# A minibinder against a Collinsella PTS EIIB type-4 domain-containing protein

Target sequence: MAQPKILLTRIDDRFIYGQDVELWNEAVGSNLVLIVNDEIAADSRQWAPMRVAAPEGVWTRFFSVQKAIDIIHTATPRQLILIMVASPSDALALVKGGVPIAKISIGHMQAGEGKRSATPAVAVDDTDIAAFKELQKLGIELEIRYLPSFAPDSIGNLFN

Starting binder sequence: MTEKELIFEAIAKAYEIYEREKGEDGESVEKSFPVQELKKDMKEFDEKYGKGISEKLLEERKKR

A model of the two together, with the target as the first chain:
């Protein structure tokens, strides 16, 4: 059985509303945006607004973490997938669940109490840092990159 | 935009993708989970707003 074609996994807690997803679909060649978030998956009232805001010509679908783990291996070879998650903990859960993620692009993580700004767009706490360290240990490539046209920020910013 | 109009717009955008892909590789596209989810969305729309309404509205959209 062929593995699913996951072209990129992106951490961006704005999801579609960050409005750079079209640029990422073009840059990686994806035709399916898979939003993996338990809260969004459980609240179908959020789906239609996000699909309407999503890029033209690209599927947009909403799964819980567990649903994504259960169904991802049924993807066909023509499904060229961009996964979006809000956190490194959710990305780690997908990896541990057997979703074949090779690379994670970190785009946006909301600032808040107990979080340190690693870059202007990316704030992390100890839970985030631990998840990033586990991902690296599992061999997952990490990159901090706000837009496809930008040079990546130093990944060391996450850990300092 | 009303809730009904918003949900239908999302269905219509997805249905355009489905029709384009089906013309390219119909059997593989038909079995894919994005298409299965679209058909679920249409079924739920019809259960809420009237039997057969999603297909009727999609047909009306094509005539524009």
């Amino acid at each position: 059985m062929a593995q699913p074609k996951i072209l990129l996994t992106r951490i961006d807690d704005r999801f579609i509303y960050g409005q750079d997803v079209e640029l990422w679909n073009e840059a990686v060649g994806s035709n399916l945006v898979l939003i993996v978030n338990d809260e969004i998956a459980a609240d179908s009232r959020q789906w239609a607004p996000m699909r309407v805001a999503a890029p033209e010509g690209v599927w947009t679908r909403f799964f819980s973490v567990q649903k994504a783990i259960d169904i991802i291996h049924t993807a066909t070879p023509r499904q060229l997938i961009l996964i979006m998650v809000a956190s490194p903990s959710d990305a780690l859960a997908l990896v541990k669940g057997g979703v074949p993620i090779a690379k994670i692009s970190i785009g946006h993580m909301q600032a808040g109490e107990g979080k340190r700004s690693a870059t202007p767009a990316v704030a992390v706490d100890d839970t985030d840092i631990a998840a990033f360290k586990e991902l690296q240990k599992l061999g997952i490539e990490l990159e901090i990159r706000y837009l496809p046209s930008f040079a990546p920020d130093s990944i060391g910013n996450l850990f300092n | 935009m009303t809730e009904k109009e918003l949900i239908f717009e999302a269905i219509a955008k997805a249905y355009e993708i489905y029709e384009r892909e089906k013309g390219e590789d119909g059997e593989s596209v038909e079995k894919s989970f994005p298409v299965q989810e679209l058909k679920k969305d249409m079924k739920e729309f019809d259960e809420k707003y009237g039997k057969g309404i999603s297909e009727k509205l999609l047909e009306e959209r094509k005539k524009r």

All structures and binding effects described here were inferred by computation, and none was measured.

## The target's W59 and the nonpolar patch around F63

Let's begin with Y18V, in helix 1 of the binder, which was predicted to hurt binding badly. Y18 had rested against the target's W59, and with valine there the binder could no longer be placed on the target with confidence. A short, branched side chain probably could not reach the tryptophan as the tyrosine ring had. The starting design remained the current lead.

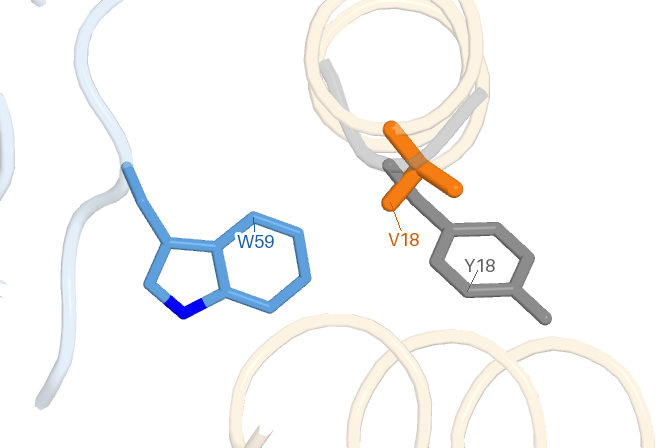
The Y18V swap beside the target's W59, with the old side chain in gray, the new one in orange and the target in blue. Only one of the repeated predictions is pictured each time, with dashes for its possible hydrogen bonds; some don't hold up in repeat predictions, and the text doesn't count them.

F33L, in binder helix 3, was computed to be unfavorable for binding. The phenylalanine had nestled among the target's L32, F63, I71 and A75, whereas leucine only grazed the target's R61, I71 and T74. Next door, binder P34 traded its backbone hydrogen bond to the target's R61 for a packing contact. Binder E37 gained salt bridges to the target's R51 and R61, but these apparently did not make up for a poorly filled hydrophobic patch.

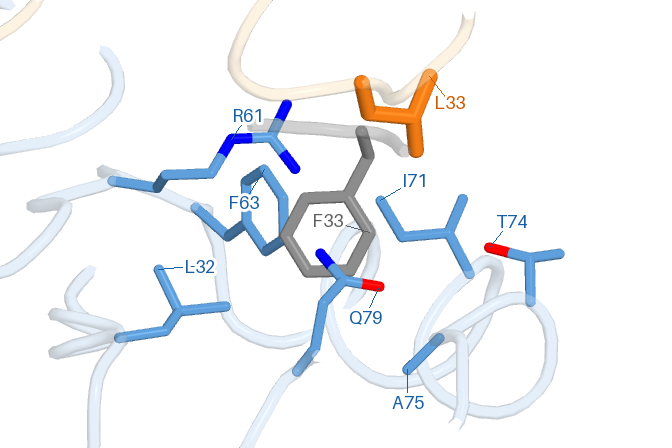
F33L among the target's L32, F63, I71 and A75, with R61 and T74 also shown.

## The target's arginines

For D41T, also in helix 3, predicted affinity fell far below that of the current lead. The aspartate had formed a salt bridge with the target's R51, and the threonine variant gave no reliable bound arrangement. A hydroxyl can hydrogen-bond to arginine but cannot balance its charge, so the missing carboxylate was the likely cause.

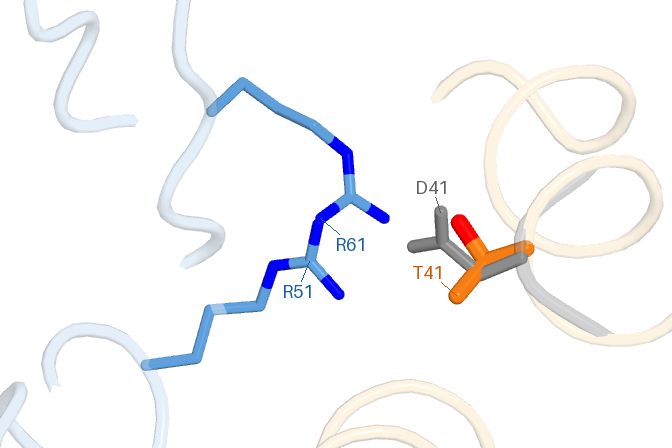
D41T laid onto the earlier design's pose, near the target's R51 and R61.

Set against the current lead, D41Y was modelled as much weaker. This swap also removed the acid that paired with the target's R51, and it left the binder's position uncertain. Aromatic rings can stack against arginine, but that did not appear to substitute for an ion pair here.

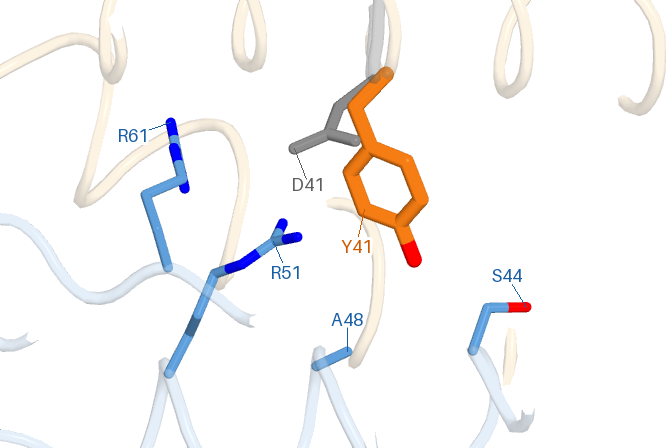
D41Y superimposed on the earlier design's pose, with the target's S44, A48, R51 and R61.

For D41E, the prediction was improved binding relative to the current lead. Glutamate kept the salt bridge to the target's R51 and added one to its R61. The side chain carries the same charge as aspartate and is a methylene longer, which plausibly let it reach both arginines. This variant became the current lead, and E41 was carried forward.

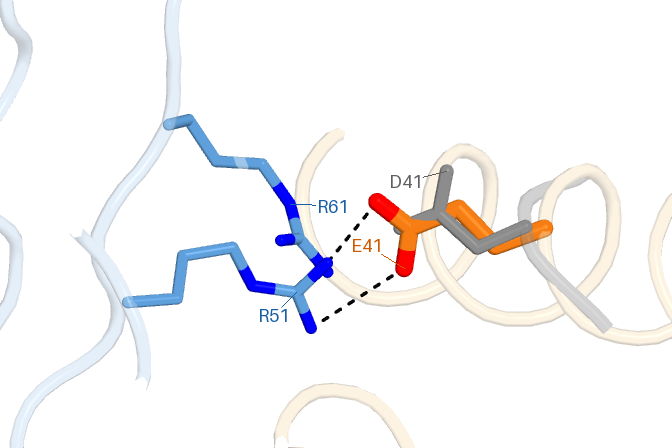
D41E with the target's R51 and R61.

Modelling suggested that, upon the loop swap D25N, the binder lost much of its affinity. D25 had lain against the target's R78, and no convincing complex emerged with asparagine. Since the amide is almost the same size as the acid, the result pointed to a need for negative charge near R78, even though D25 made no salt bridge in the current lead.

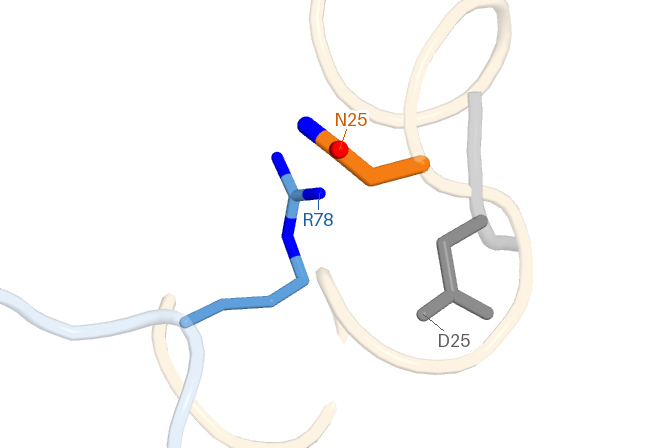
D25N placed on the earlier design's pose, beside the target's R78.

## The start of binder helix 3 and the loop before it

Now take P34L, early in helix 3, which was predicted to leave binding about the same. Like proline, leucine touched the target's L32, W59 and Q79 and kept the backbone hydrogen bond to its R61, and it also leaned on that arginine. Meanwhile the salt bridge to R61 passed from binder E41 to binder E37, and binder F33 lost contact with the target's L32. The gains and losses seemed to cancel, and proline stayed.

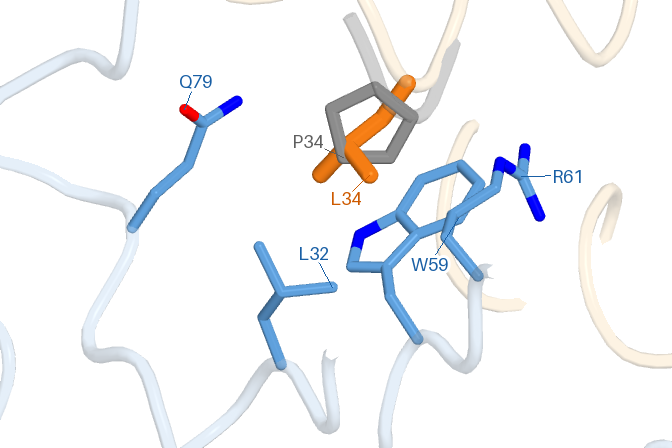
P34L surrounded by the target's L32, W59, R61 and Q79.

S32E, in the preceding binder loop, was essentially neutral for computed binding. Serine had only brushed the target's T76 and Q79. Glutamate settled against both, hydrogen-bonded to T76 and formed a salt bridge with the target's R78. Binder E21 and D25 also paired with R78, while binder E24 lost its bridge to it and binder P34 left Q79. Polar contacts often do little more than repay the cost of displacing water, which may explain the lack of a net gain. The swap was not kept.

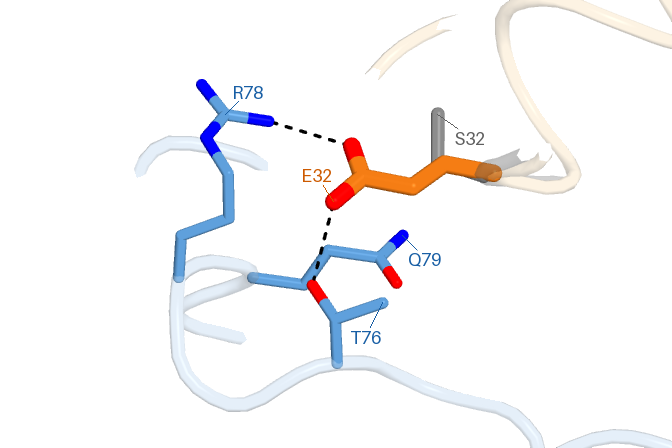
S32E with the target's T76, R78 and Q79.

## Binder helix 1 and the surroundings of the target's R51

With A14L, in helix 1, expected affinity declined from that of the current lead. Alanine had sat against the target's W59, and leucine held that contact while extending to the target's R51. Elsewhere, binder R20 lost its hydrogen bond to the backbone of the target's G57 and binder P34 came away from the target's L32, though binder E37 gained a salt bridge to the target's K67. The larger side chain may have wedged the surfaces out of their closest fit.

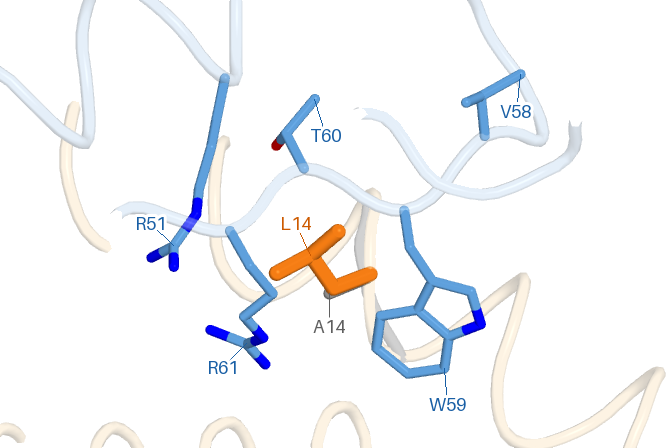
A14L near the target's R51 and the stretch from V58 to R61.

Compared with the current lead, A10I, a turn earlier on the helix, was predicted to bind far more weakly. Isoleucine still touched the target's A48 and R51, but the backbone hydrogen bond between A10 and R51 was gone. Binder L6 also lost the target's P49 and V52, and binder K13 lost its hydrogen bond to the backbone of the target's A54. This suggested that alanine's small size had let the whole stretch of helix lie close.

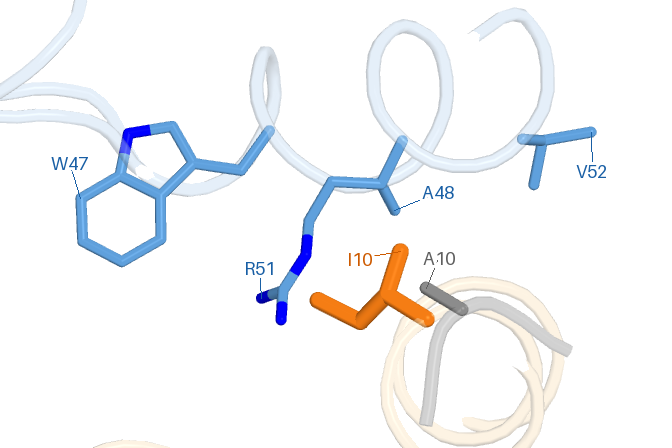
A10I with the target's W47, A48, R51 and V52.

For E41F, back in helix 3, the computed verdict was greatly weakened binding. The salt bridges to the target's R51 and R61 went with the glutamate, and the model found no trustworthy placement for the binder. As with tyrosine, a ring seemed a poor answer to this positively charged site.

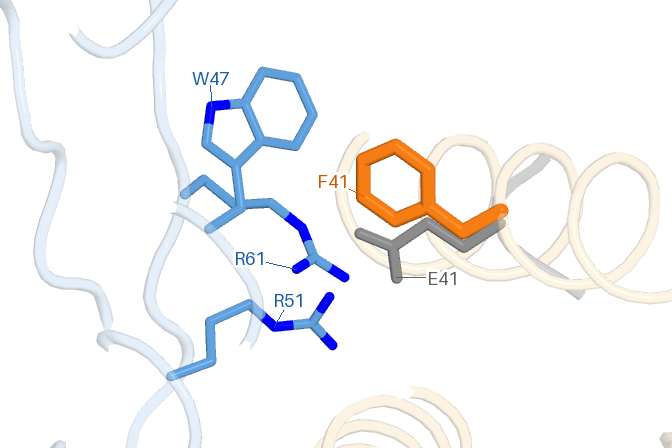
E41F overlaid on the earlier design's pose, with the target's W47, R51 and R61.

Modelling indicated that I11W, in helix 1, cost the binder a great deal of affinity. Isoleucine and tryptophan alike made only glancing contact with the target's R51. Binder R20 lost its hydrogen bond to the backbone of the target's G57, and binder E37 picked up a salt bridge to the target's K67. These modest changes did not explain so large a drop.

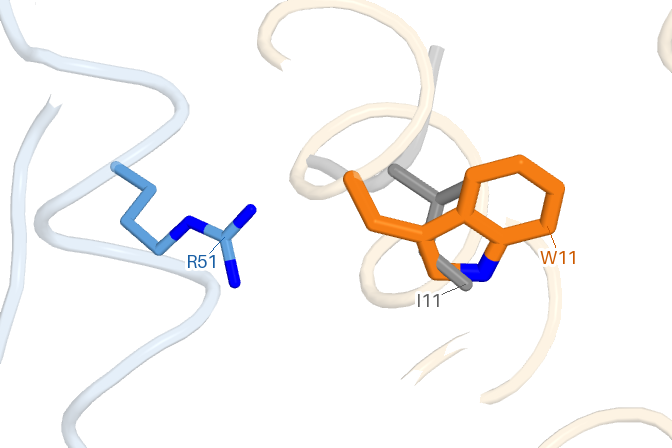
I11W beside the target's R51.

Consider E21Q, farther along helix 1, which was predicted to hurt binding. Glutamine lay against the target's W59 and hydrogen-bonded to it just as glutamate had, and binder D25 gained a salt bridge to the target's R78. The contacts therefore gave no clear reason, although removing negative charge in the neighbourhood of R78 may have contributed.

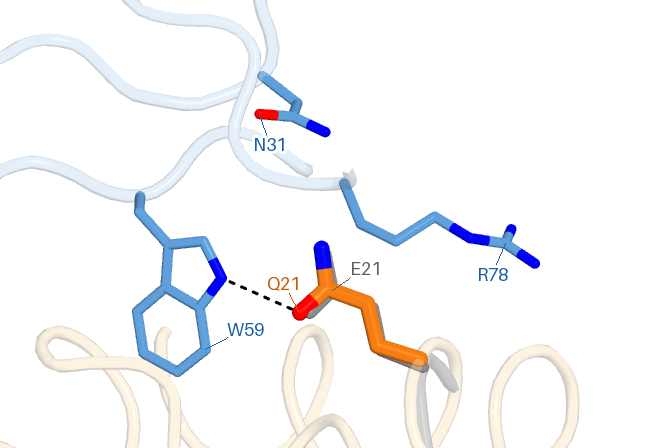
E21Q with the target's N31, W59 and R78.

L6R, near the start of helix 1, was strongly unfavorable for modelled binding. Leucine had covered the target's A48, P49 and V52, and the arginine variant had no well-defined binding mode. Those helical residues form a nonpolar surface, which presumably offered nothing to compensate for burying a charge.

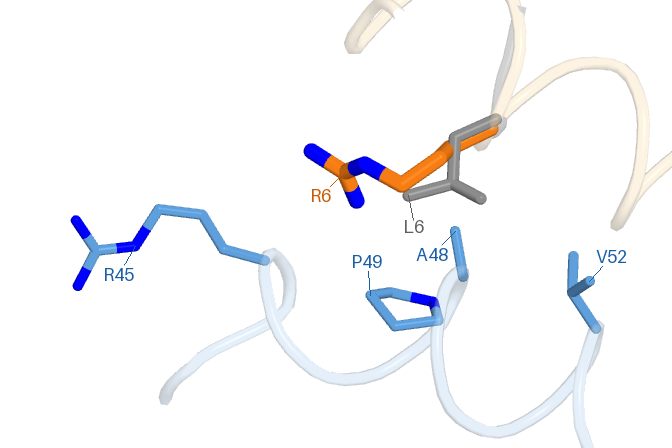
L6R laid onto the earlier design's pose, near the target's R45, A48, P49 and V52.

With E41G, in helix 3, predicted affinity dropped steeply from that of the current lead. Glycine left nothing to pair with the target's R51 and R61, and the complex could not be modelled with confidence. Glycine can also loosen a helix, but the simplest reading was charge, since threonine, tyrosine and phenylalanine had fared very poorly here too.

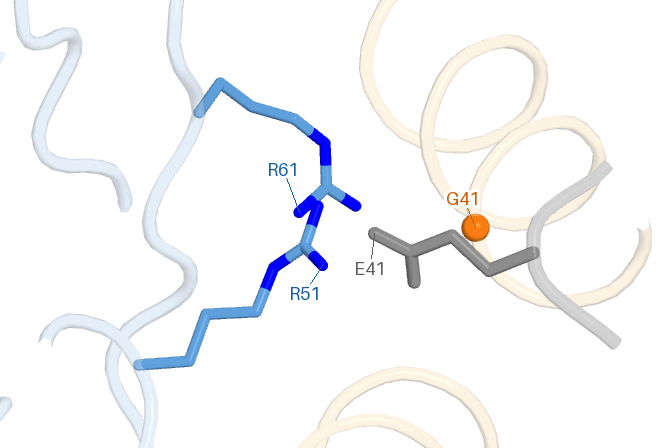
E41G shown with the target's R51 and R61.

## Around the target's W59, T76 and Q79

Beside the current lead, P34R was computed to be a much weaker binder. Proline had fitted against the target's L32, W59 and Q79, with a backbone hydrogen bond to its R61, but arginine yielded no dependable docking. Because leucine had been tolerated, losing the proline ring was unlikely to be the problem. More probably, a long, positive side chain did not suit a largely nonpolar spot close to R61.

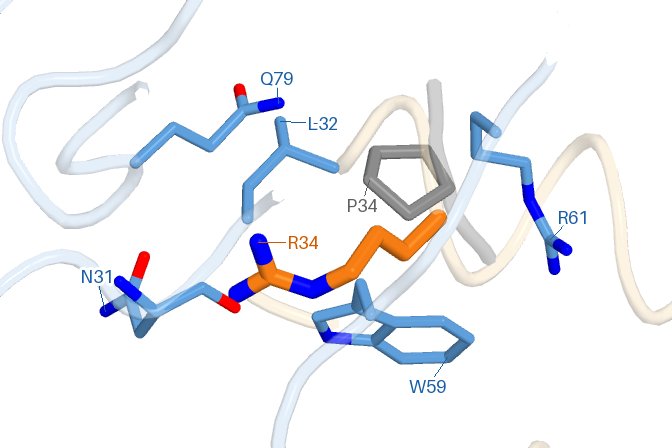
P34R set on the earlier design's pose, with the target's N31, L32, W59, R61 and Q79.

For L38V, a turn farther along helix 3, the prediction was sharply reduced binding. Valine still touched the target's W59, as leucine had. However, binder P34 lost its backbone hydrogen bond to the target's R61 and simply rested against it, while binder E37 gained a salt bridge to that arginine. Valine's shorter reach and lower helix propensity may have shifted how the helix sat, though the contacts only partly accounted for the size of the loss.

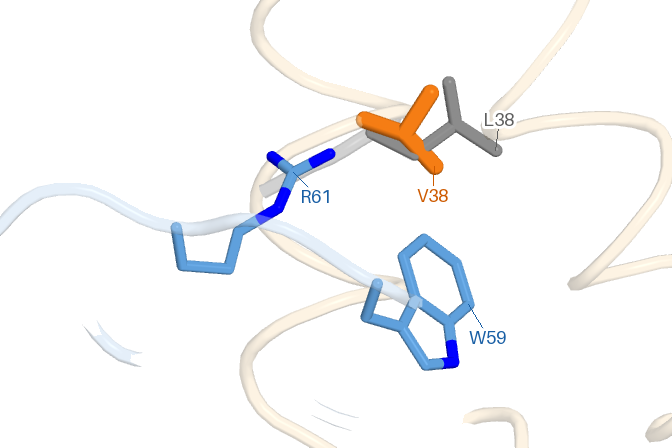
L38V with the target's W59 and R61.

Modelling suggested that, upon S32H, the binder roughly retained its affinity. Where the loop serine had skimmed the target's T76 and Q79, histidine made fuller contact with both and hydrogen-bonded to T76. Binder D25 replaced E24 as a salt-bridge partner of the target's R78, binder P34 exchanged packing against the target's Q79 for R61, and binder E37 paired with R61. As with glutamate, extra polar contact here seemed to buy little, and serine stayed.

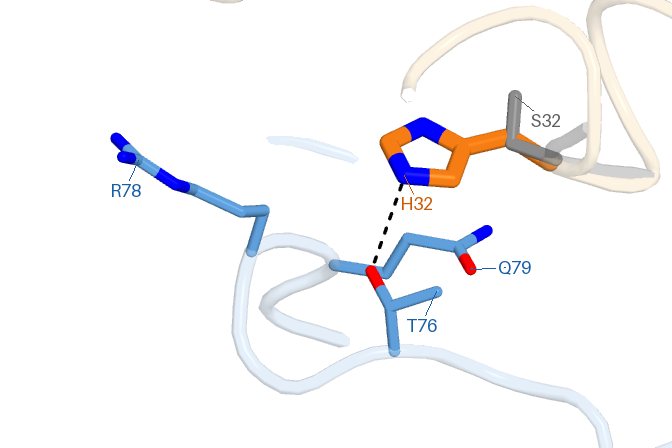
S32H near the target's T76, R78 and Q79.

Let's turn to V29Y, in binder helix 2, which was predicted to help binding. Valine had lain against the target's R78, whereas tyrosine made only light contact with the target's W59, T76 and Q79. Around it, binder D25 gained a salt bridge to R78 and a contact with T76, and binder S32 hydrogen-bonded to Q79. Binder E21 stopped packing against W59 but kept its hydrogen bond. The benefit may therefore have been indirect, through better seating of the neighbouring loops. This variant became the current lead.

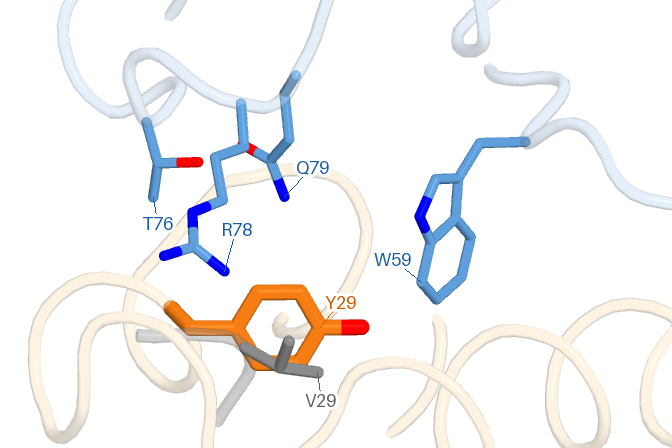
V29Y with the target's W59, T76, R78 and Q79.

## The whole interface

The best design overall carried D41E and V29Y. It was predicted to bind far better than the starting design, and its interface was modelled with confidence.

Final binder sequence: MTEKELIFEAIAKAYEIYEREKGEDGESYEKSFPVQELKKEMKEFDEKYGKGISEKLLEERKKR

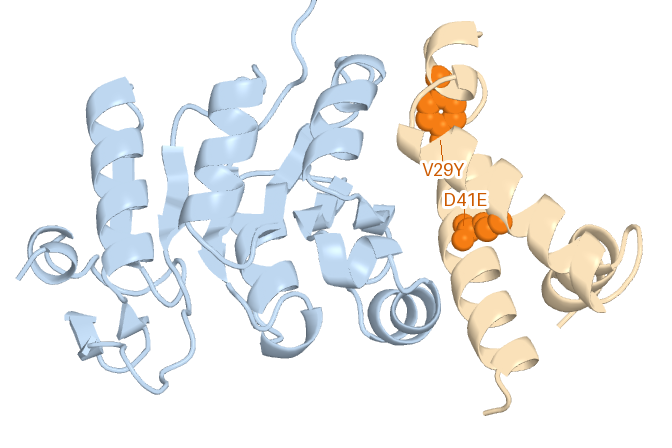
The final complex, with the target in pale blue, the binder in pale orange and the side chains changed by V29Y and D41E as orange spheres.

The predictions favored a binder that surrounded the target's W59, using A14, I17, Y18 and E21 from helix 1 and P34, V35 and L38 from helix 3. Tyrosine at binder position 18 and leucine at 38 were strongly preferred to valine, while position 34 accepted proline or leucine. On either side, the models favored phenylalanine at binder position 33 for the patch around the target's F63 and I71, and leucine at position 6 for the target's A48, P49 and V52. Where helix 1 ran close to the target, at positions 10 and 14, alanine did better than the larger residues tried.

Around this nonpolar core, the predictions favored acids near the target's arginines: glutamate at binder position 41, long enough to reach R51 and R61, and aspartate at 25 beside R78. Glutamate was also preferred to glutamine at 21 and tyrosine to valine at 29, while position 32 took serine, glutamate or histidine about equally well. The changes to avoid, by these predictions, were neutralizing the acids at 21, 25 and 41, putting arginine at 6 or 34, shrinking the side chains at 18, 33 or 38, and adding bulk at 10, 11 or 14.